# Replacements in an antibody Fv against a Brevibacillus SET domain-containing protein

The target is a SET domain-containing protein from Brevibacillus.

Target sequence: MLRIEYIEGKGRGVIAAKNIKQGTIIERSPVIVIPQNEIPYIFNTVLINYSFSWGSNETAIALGCGSLYNHSYHPNATYYTRIDDMCIVFQALENIQAGQEITIDYGWHPNAFVWE

Starting Fv, numbered sequentially along each chain: VH: QVQLQQSDAELVKPGASVKISCKASGYGLRFLSMHWAKQKPEQGLEWIGYIVPHLGMIKYNEKFKGKATLTADKSSSTAYMQLNSLTSEDSAVYFCKRIGGDHWGQGTTLTVSS VL: DIQMTQSPASLSVSVGETVTITCRASENAEDLVAWYQQKQGKSPQLLVYAASNLADGVPSRFSGSGSGTQYSLKINSLQSEDFGSYYCQHNFKEPYTFGGGTRLEIK

Structure prediction before any mutation:
């Protein structure tokens, strides 16, 4: 269903290998949770750039393709955490054709990156 | 092949504000996570703060709270640092550095002069 | 806050000599200490990370050591291209402070 490809100007991204219908669960990505006390050891590494917020004070790396989806302001997919299941679920917001990049909105609040 | 291109040198008057840009290329938008640093002529480096846009995190060195404001614009792949109420003590070279790896911008020289 | 006290502030030495630069952290930096070289007018370049690991492409005459609160950068058989400024930085927790720097000059 998915393949990883280099995308000009974006690095690696996730591409639909076949058509995906709106509402389809694209991936249930297991996570590796980084405990709060271990975050200082990974913060200044490349891992921070692939992290998701997890719970109230932790961060997580999503396995499979989970940490590789690129951002779009007009995404064709969404994601949500399942804390009890230790996974992040990626779901199609619209029909996605084979060959299209699958994108999500990283900014859980698109304008939240402007801090006072 | 990561490149961080900072805005050109600035010559400004005391009391003004300046906004220094740091444009990232070769990476996806999640890689706008940046440290910022100050280096006065003939002096050492000072850490100003960081921004991690995709996690909604910003932290400032206490010395720079109220002086520096860090932002990022995902649509242009650019991180910004605004410096307010400029004085001669703000004259320095300012660097952005991507969080993770060893990728520095080329530096932006700010001169505050009457 | 963790303060990094770097010494010496400057050093005048000849090619072929061995140089040691030190940084003392005011509290345990958990070995998350980096060393940078900076040439006049250039951005800093990483030499050593996590106290003792050489960055890719850095000559083996450079070495880092230390743990806890005491860290050192050593340059064996100094070459003409090694003159410039050197900085330590801890990256364990905010603020990520730098040492005051060491200017290494030709004698």
């Amino acid at each position: 269903m998915l393949r990883i490809e280099y995308i000009e100007g974006k690095g690696r991204g996730v591409i639909a290998a076949k058509n995906i219908k709106q509402g389809t669960i694209i991936e249930r990505s297991p996570v590796i949770v980084i405990p709060q006390n271990e975050i200082p050891y990974i913060f200044n590494t490349v891992l921070i750039n692939y992290s998701f917020s997890w719970g109230s004070n932790e961060t997580a790396i999503a396995l499979g393709c989970g940490s590789l989806y690129n951002h779009s302001y007009h995404p064709n997919a969404t994601y949500y955490t399942r804390i009890d299941d230790m996974c992040i679920v990626f779901q199609a917001l619209e029909n996605i054709q084979a060959g299209q990049e699958i994108t999500i909105d990283y900014g859980w609040h698109p304008n939240a990156f402007v801090w006072e | 092949q990561v490149q961080l291109q900072q805005s050109d040198a600035e010559l400004v008057k005391p009391g003004a504000s300046v906004k220094i840009s740091c444009k990232a290329s070769g990476y996806g938008l999640r890689f706008l996570s940046m440290h910022w640093a100050k280096q006065k002529p003939e002096q050492g480096l000072e850490w100003i703060g960081y921004i991690v846009p995709h996690l909604g995190m910003i932290k400032y060195n206490e010395k720079f709270k109220g002086k520096a404001t860090l932002t990022a614009d995902k649509s242009s792949s650019t991180a910004y640092m605004q410096l307010n109420s400029l004085t001669s003590e703000d004259s320095a070279v300012y660097f952005c550095k991507r969080i993770g790896g060893d990728h520095w911008g080329q530096g932006t020289t700010l001169t505050v002069s009457s | 806050d963790i303060q990094m006290t770097q010494s010496p502030a400057s050093l005048s030495v000849s090619v072929g000599e061995t140089v040691t630069i030190t940084c003392r952290a005011s509290e345990n930096a958990e070995d998350l200490v980096a060393w940078y070289q900076q040439k006049q007018g250039k951005s800093p370049q990483l030499l050593v990370y996590a106290a003792s690991n050489l960055a890719d492409g850095v000559p083996s005459r450079f070495s880092g050591s230390g743990s806890g609160t005491q860290y050192s950068l050593k340059i064996n058989s100094l070459q003409s291209e090694d003159f410039g400024s050197y900085y330590c930085q801890h990256n364990f927790k905010e603020p990520y402070t730098f040492g005051g720097g060491t200017r290494l000059e030709i004698k």

All structures and binding outcomes described here are predicted, and none has been measured.

## Design 1: VH Y27L, L29G, I58Q; VL F92E

In the starting Fv, VH L29 rests on target H71 and VL F92 on target P40 and Y41. VH Y27 grazes target G9 to G11, and VH I58 grazes target W115.

Replacing all four is strongly disfavored by the calculation, and no reliable complex emerges. Lost nonpolar packing at VH 29 and VL 92 may contribute.

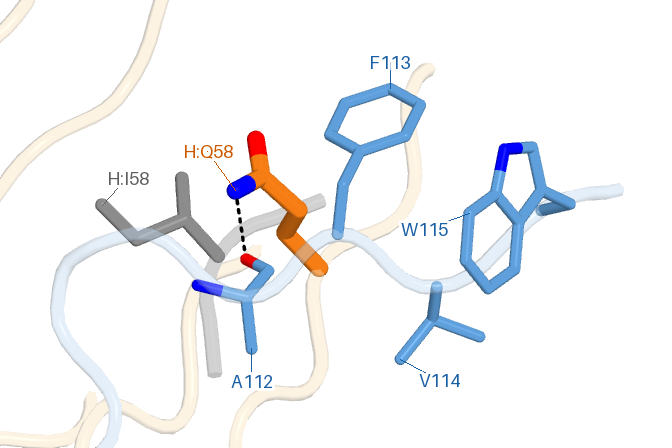
VH I58Q near target F113 and W115, with the old side chain gray, the new one orange and target residues blue. In every panel, a dashed line is a polar contact in that particular model; the discussion ignores those that don't recur across predictions.

## Design 2: VH Y27F, L29P, M57S, I99H

VH I99 lies against target F43 and I48, and its backbone hydrogen-bonds to target N49. VH L29 contacts target H71, while VH Y27 and M57 are peripheral.

This is a much poorer predicted binder than the start, with no dependable pose. Polar histidine may suit the hydrophobic patch badly, and proline may distort CDR-H1.

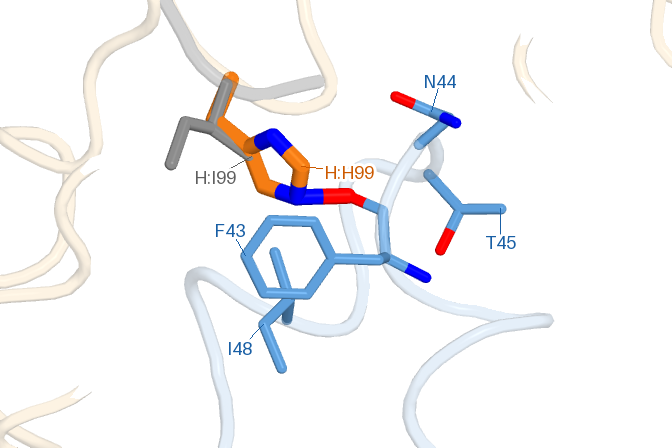
VH I99H beside target F43, N44 and I48.

## Design 3: VH I58S

VH I58, in CDR-H2, only skims target W115.

Serine here is disfavored by the calculation. It brushes target A112 to W115, and VH H54 loses its packing against target Y106. A larger aliphatic side chain may help position the loop even with little direct contact.

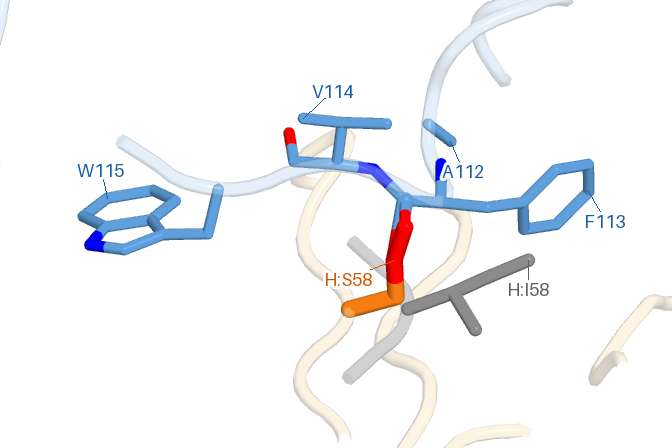
VH I58S alongside target A112 to W115.

## Design 4: VH P53G; VL E30G, N91G, K93Y

VL E30 contacts and hydrogen-bonds to target Y41, and VL N91 sits against target N44, bonding through its own backbone. VH P53 grazes target F113, and VL K93 has no lasting partner.

The calculation strongly disfavors the combination and cannot place it reliably. The glycines remove side chains and probably loosen their loops.

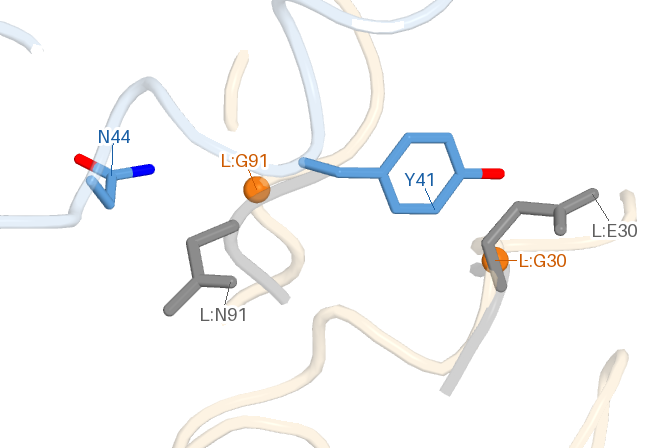
VL N91G and E30G with target Y41 and N44.

## Design 5: VH R30Y, L55I, G56A; VL Y96W

VH R30 lies against target N49, Y50 and Y106, hydrogen-bonding to Y106 and the backbone of S67 and Y69. VH L55 contacts target I48, S51 and F52, VH G56 skims target F113 and W115, and VL Y96 meets target F43.

The result is a far poorer predicted binder of uncertain orientation. Tyrosine probably cannot reproduce arginine's spread of hydrogen bonds, though the other replacements may also matter.

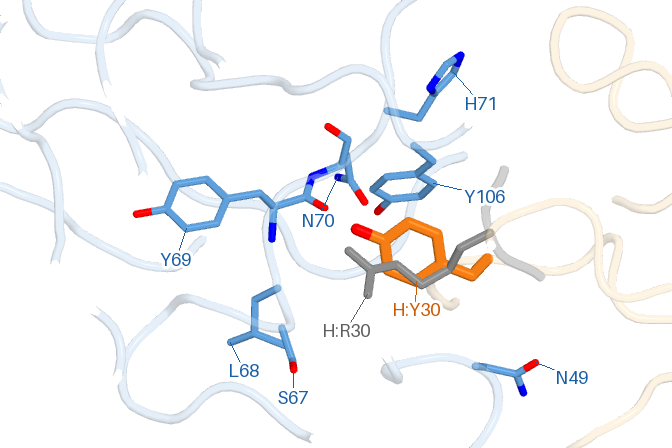
VH R30Y, superimposed on the earlier pose, among target N49, S67, Y69 and Y106.

## Design 6: VL F92W

The ring of VL F92, in CDR-L3, covers target P40 and Y41.

Tryptophan gives a comparable predicted binder, so the starting Fv remains the current lead. The indole covers the same residues, while VH R30 loses its bond to the backbone of target S67. Either aromatic ring seems adequate.

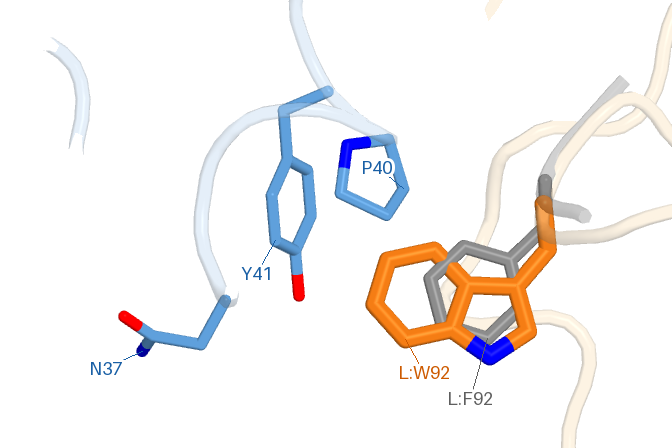
VL F92W next to target P40 and Y41.

## Design 7: VH L55N, I99K; VL L32D, F92E

VH L55 and I99 share target I48, also reaching target F52 and F43, respectively. VL L32 and F92 both lean on target Y41.

These replacements are heavily disfavored by the calculation, which finds no convincing pose. Burying polar or charged groups on these largely nonpolar surfaces probably costs hydration without compensation.

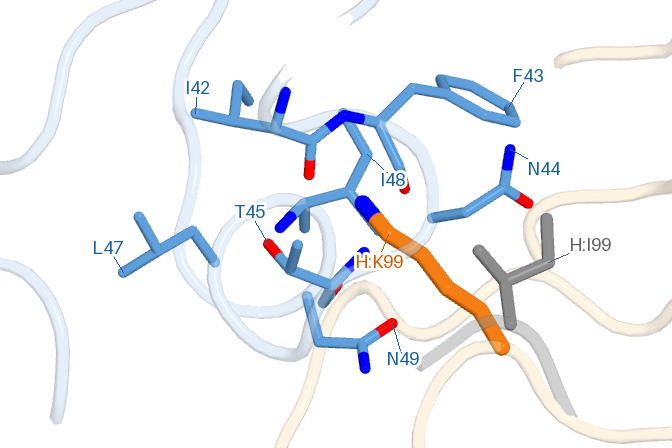
VH I99K, overlaid on the earlier pose, near target F43, I48 and N49.

## Design 8: VH L29I, H35R; VL L32K, N91I

VH H35 and the backbone of VL N91 hydrogen-bond to target N44. VH L29 touches target H71, and VL L32 touches target Y41.

A much poorer predicted binder results, without a trustworthy complex. The long, cationic arginine and lysine may fit badly around target N44 and Y41.

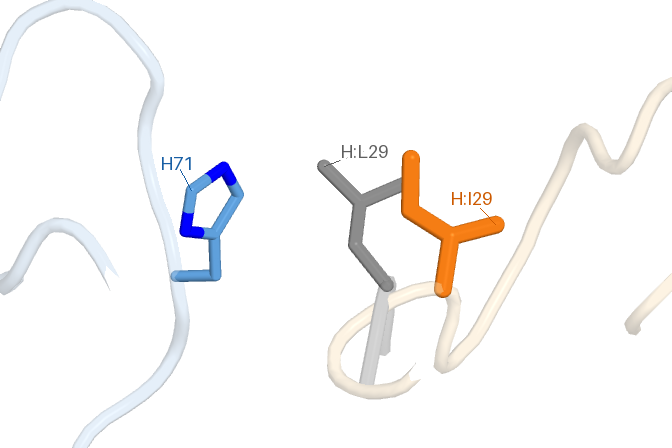
VH L29I beside target H71.

## Design 9: VL N91L

VL N91, in CDR-L3, presses against target N44 and bonds to it through the main chain.

Leucine is favored by the calculation, and this design becomes the current lead. Both interactions persist, as a backbone hydrogen bond needs no side-chain amide. The unchanged contacts do not explain the gain, though leucine may be easier to bury.

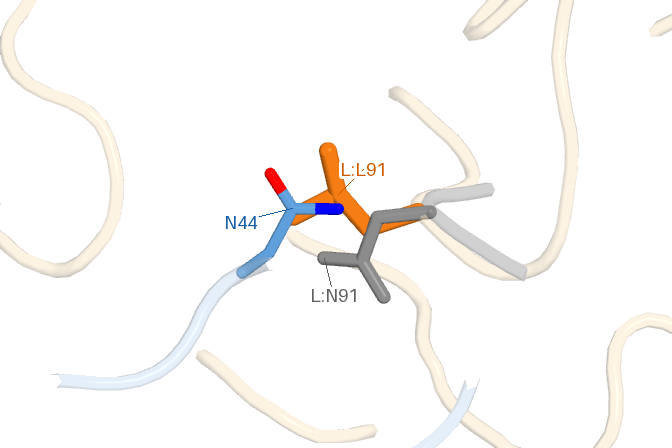
VL N91L against target N44.

## Design 10: VH F31I, G100Y; VL F92I, Y96F

VH F31 rests on target N49 and Y50, VL F92 on target P40 and Y41, and VL Y96 on target F43. VH G100 lightly touches target N44 to V46 and N49.

The calculation strongly disfavors this design against the current lead and leaves its pose unresolved. Tyrosine may crowd CDR-H3, and the isoleucines give up broad aromatic faces.

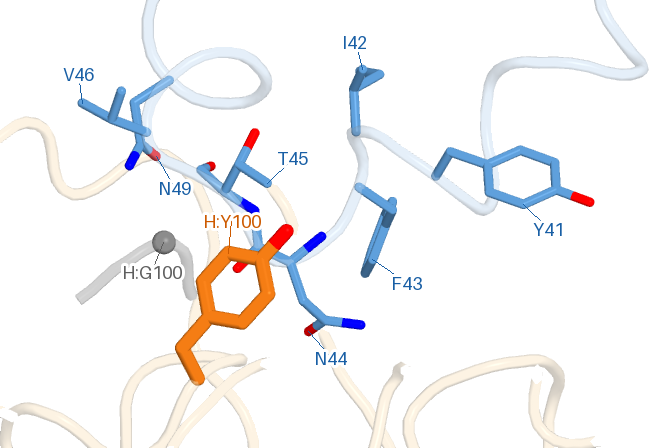
VH G100Y, placed on the earlier pose, near target N44, T45, V46 and N49.

## Design 11: VH G26L, G28R, R30K, R98G

VH G28 shares a backbone hydrogen bond with target K10, and VH R30 contacts target N49, Y50 and Y106. VH G26 grazes target G9 to G11, and VH R98 grazes target N49.

This is a poorer predicted binder. VH K30 retains the packing and bonds to the backbone of target S67, whereas VH R28 touches target K10 without the backbone bond. VH L26 stays marginal and VH G98 loses contact. Replacing the glycines may restrict CDR-H1, but no cause is isolated.

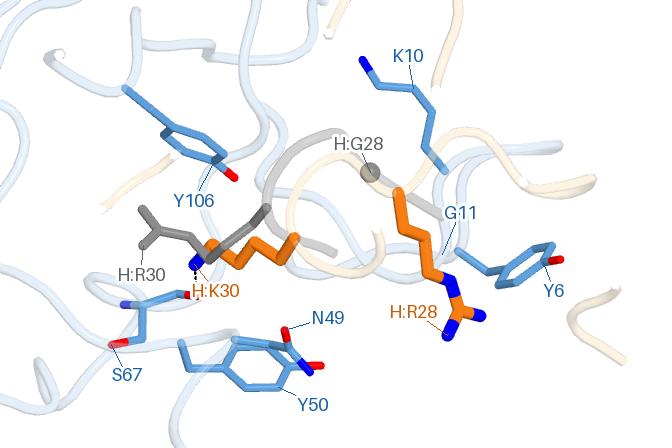
VH R30K and G28R with target K10, N49, Y50, S67 and Y106.

## Design 12: VH L29S, Y50F; VL E30R, F92W

VH L29 contacts target H71, and VH Y50 contacts target F43. VL E30 and F92 share target Y41, with the latter also on target P40.

The calculation favors the set, and all four replacements join VL N91L in the current lead. VH S29 hydrogen-bonds to the backbone of target H71, VH F50 and VL W92 preserve the aromatic packing, and VL R30 only brushes target Y41. Elsewhere, VH K59 reaches target V114 and VL K93 target P40, while VH S33 loses a bond to target N49. The new serine bond may help, whereas VL F92W alone makes little difference in design 6.

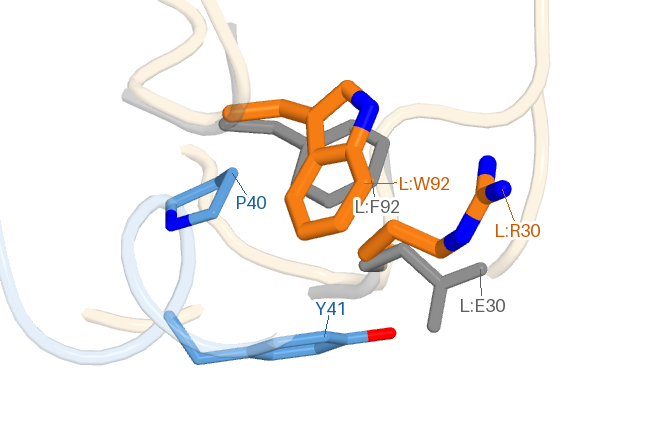
VL F92W and E30R by target P40 and Y41.

## Design 13: VH R30N, F50L, P53N, I99V

VH R30 lies against target N49, Y50 and Y106, bonding to target S67 and Y106. VH F50 and I99 share target F43, and VH P53 now contacts target W108 and bonds to it through its backbone.

The design is a far poorer predicted binder. VH N30 switches to target N70, VH N53 disengages, and VH V99 keeps target I48 and N49 but loses F43, which VH L50 still touches. Shorter side chains at VH 30 and 99 apparently lack reach, and contacts gained elsewhere do not compensate.

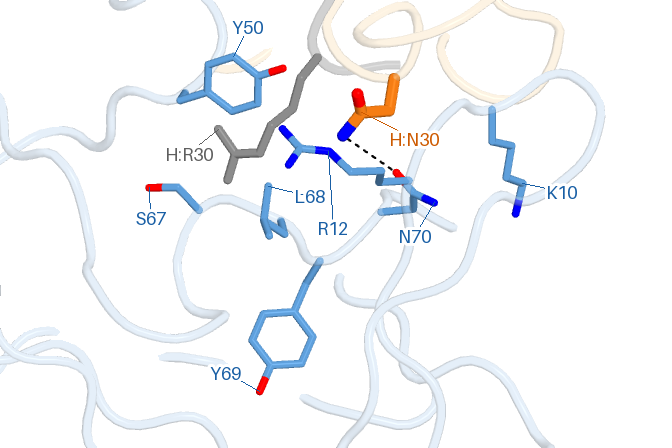
VH R30N among target Y50, S67, Y69 and N70.

## Design 14: VH G28W, F50L, I58T, I99M

VH F50 and I99 both meet target F43, the latter also touching target I48. VH G28 skims target G9 to G11, and VH I58 the surface around target W108.

The calculation strongly disfavors these replacements and yields no credible complex. Tryptophan may be too bulky at VH 28, and packing around target F43 may suffer.

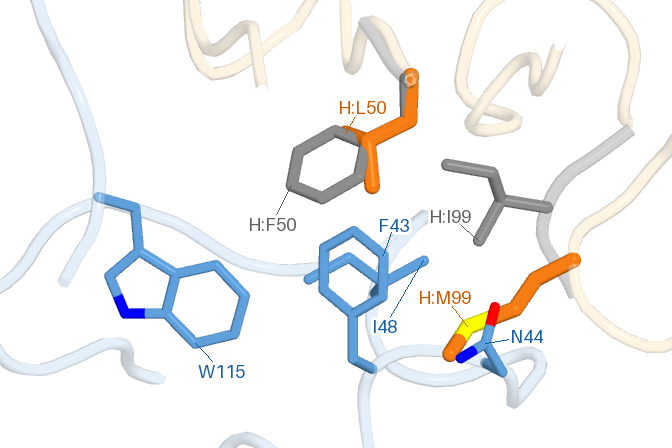
VH I99M and F50L, mapped onto the earlier pose, near target F43, I48 and W115.

## Design 15: VH I58L; VL D31G, E94P, Y96F

VH I58 loosely approaches target W108, N111, F113 and V114, and VL Y96 rests on target F43. VL D31 and E94 lack steady partners.

This is a better predicted binder, and all four replacements enter the current lead. VH L58 settles against target W108, VL P94 against target W115, and VL F96 against target F43 and W115. Target E116 gains a salt bridge from VL R30 and a hydrogen bond from VL W92. VH R30, M57 and K59 lose packing with target N49, W115 and V114, respectively. Covering the tryptophans plausibly helps, and removing two acidic side chains may ease the approach of target E116.

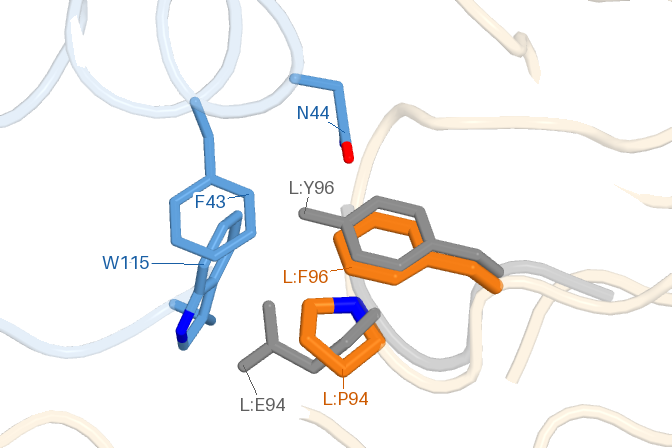
VL Y96F and E94P with target F43 and W115.

## Design 16: VH H54M, L55Y, L58I; VL L91N

VH H54 bonds to the backbone of target I48 and contacts target N49 and Y106. VH L55 touches target I48, S51 and F52, VH L58 target W108, and VL L91 target N44.

The combination is strongly disfavored by the calculation. VH M54 keeps the packing without the hydrogen bond. VH Y55 leaves target I48, reaches target H109 and bonds to the backbone of target S51 and F52. VL N91 makes a backbone bond to target N44, but VH I58 and I51 lose target W108, and VH S29 and K74 lose hydrogen bonds. Releasing target I48 and W108 may outweigh the new polar contacts.

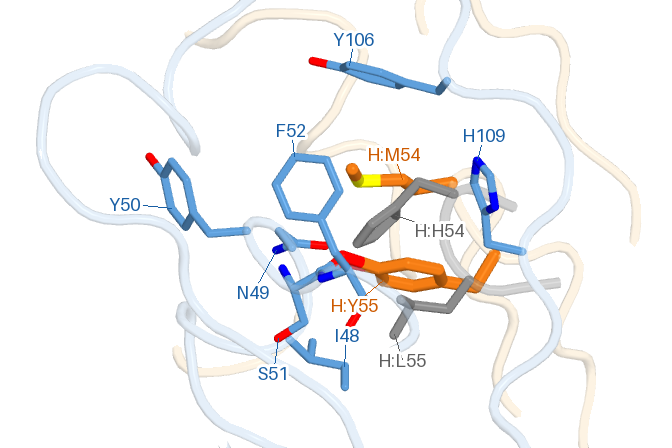
VH L55Y and H54M among target I48, S51, F52, Y106 and H109.

## The final Fv and what the predictions favor

Design 15 is the best overall, a far better predicted binder than the start, with a confidently modelled interface. It carries VH L29S, Y50F and I58L, and VL E30R, D31G, N91L, F92W, E94P and Y96F.

Final sequences: VH: QVQLQQSDAELVKPGASVKISCKASGYGSRFLSMHWAKQKPEQGLEWIGFIVPHLGMLKYNEKFKGKATLTADKSSSTAYMQLNSLTSEDSAVYFCKRIGGDHWGQGTTLTVSS VL: DIQMTQSPASLSVSVGETVTITCRASENARGLVAWYQQKQGKSPQLLVYAASNLADGVPSRFSGSGSGTQYSLKINSLQSEDFGSYYCQHLWKPPFTFGGGTRLEIK

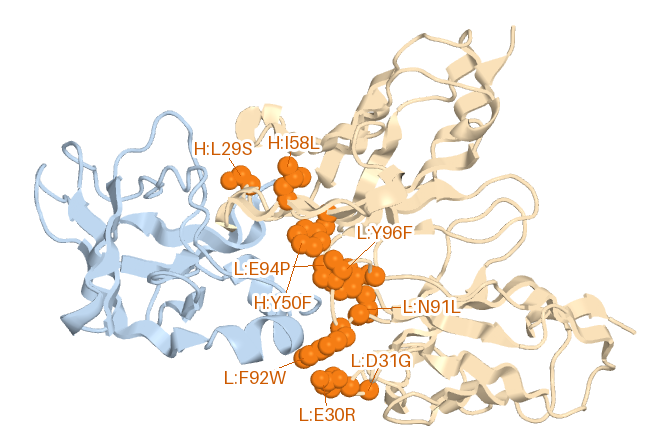
The final complex, with the target pale blue, the Fv pale orange and side chains that differ from the start as orange spheres.

The predictions favor nonpolar cover for the target's hydrophobic patches. Aromatic rings at VH 50 and VL 96 meet target F43 and W115, with VL P94 also on W115. Aliphatic VH L55 and I99 hold target I48, and VH L58 reaches target W108. VL L32 and an aromatic residue at VL 92 cover target Y41. Leucine at VL 91, against target N44, is the only gain traced to a single replacement.

The favored polar groups have specific partners. VH S29, R30 and H54 bond to the target backbone, VH H35 bonds to target N44, and VL R30 pairs with target E116.

Designs are disfavored when they put charges on the nonpolar patches, replace VH R30 or I99, enlarge VH G28 or G100, or make VH 58 polar. Apart from VH I58S, these cautions rest on combined replacements and are less certain for any one position.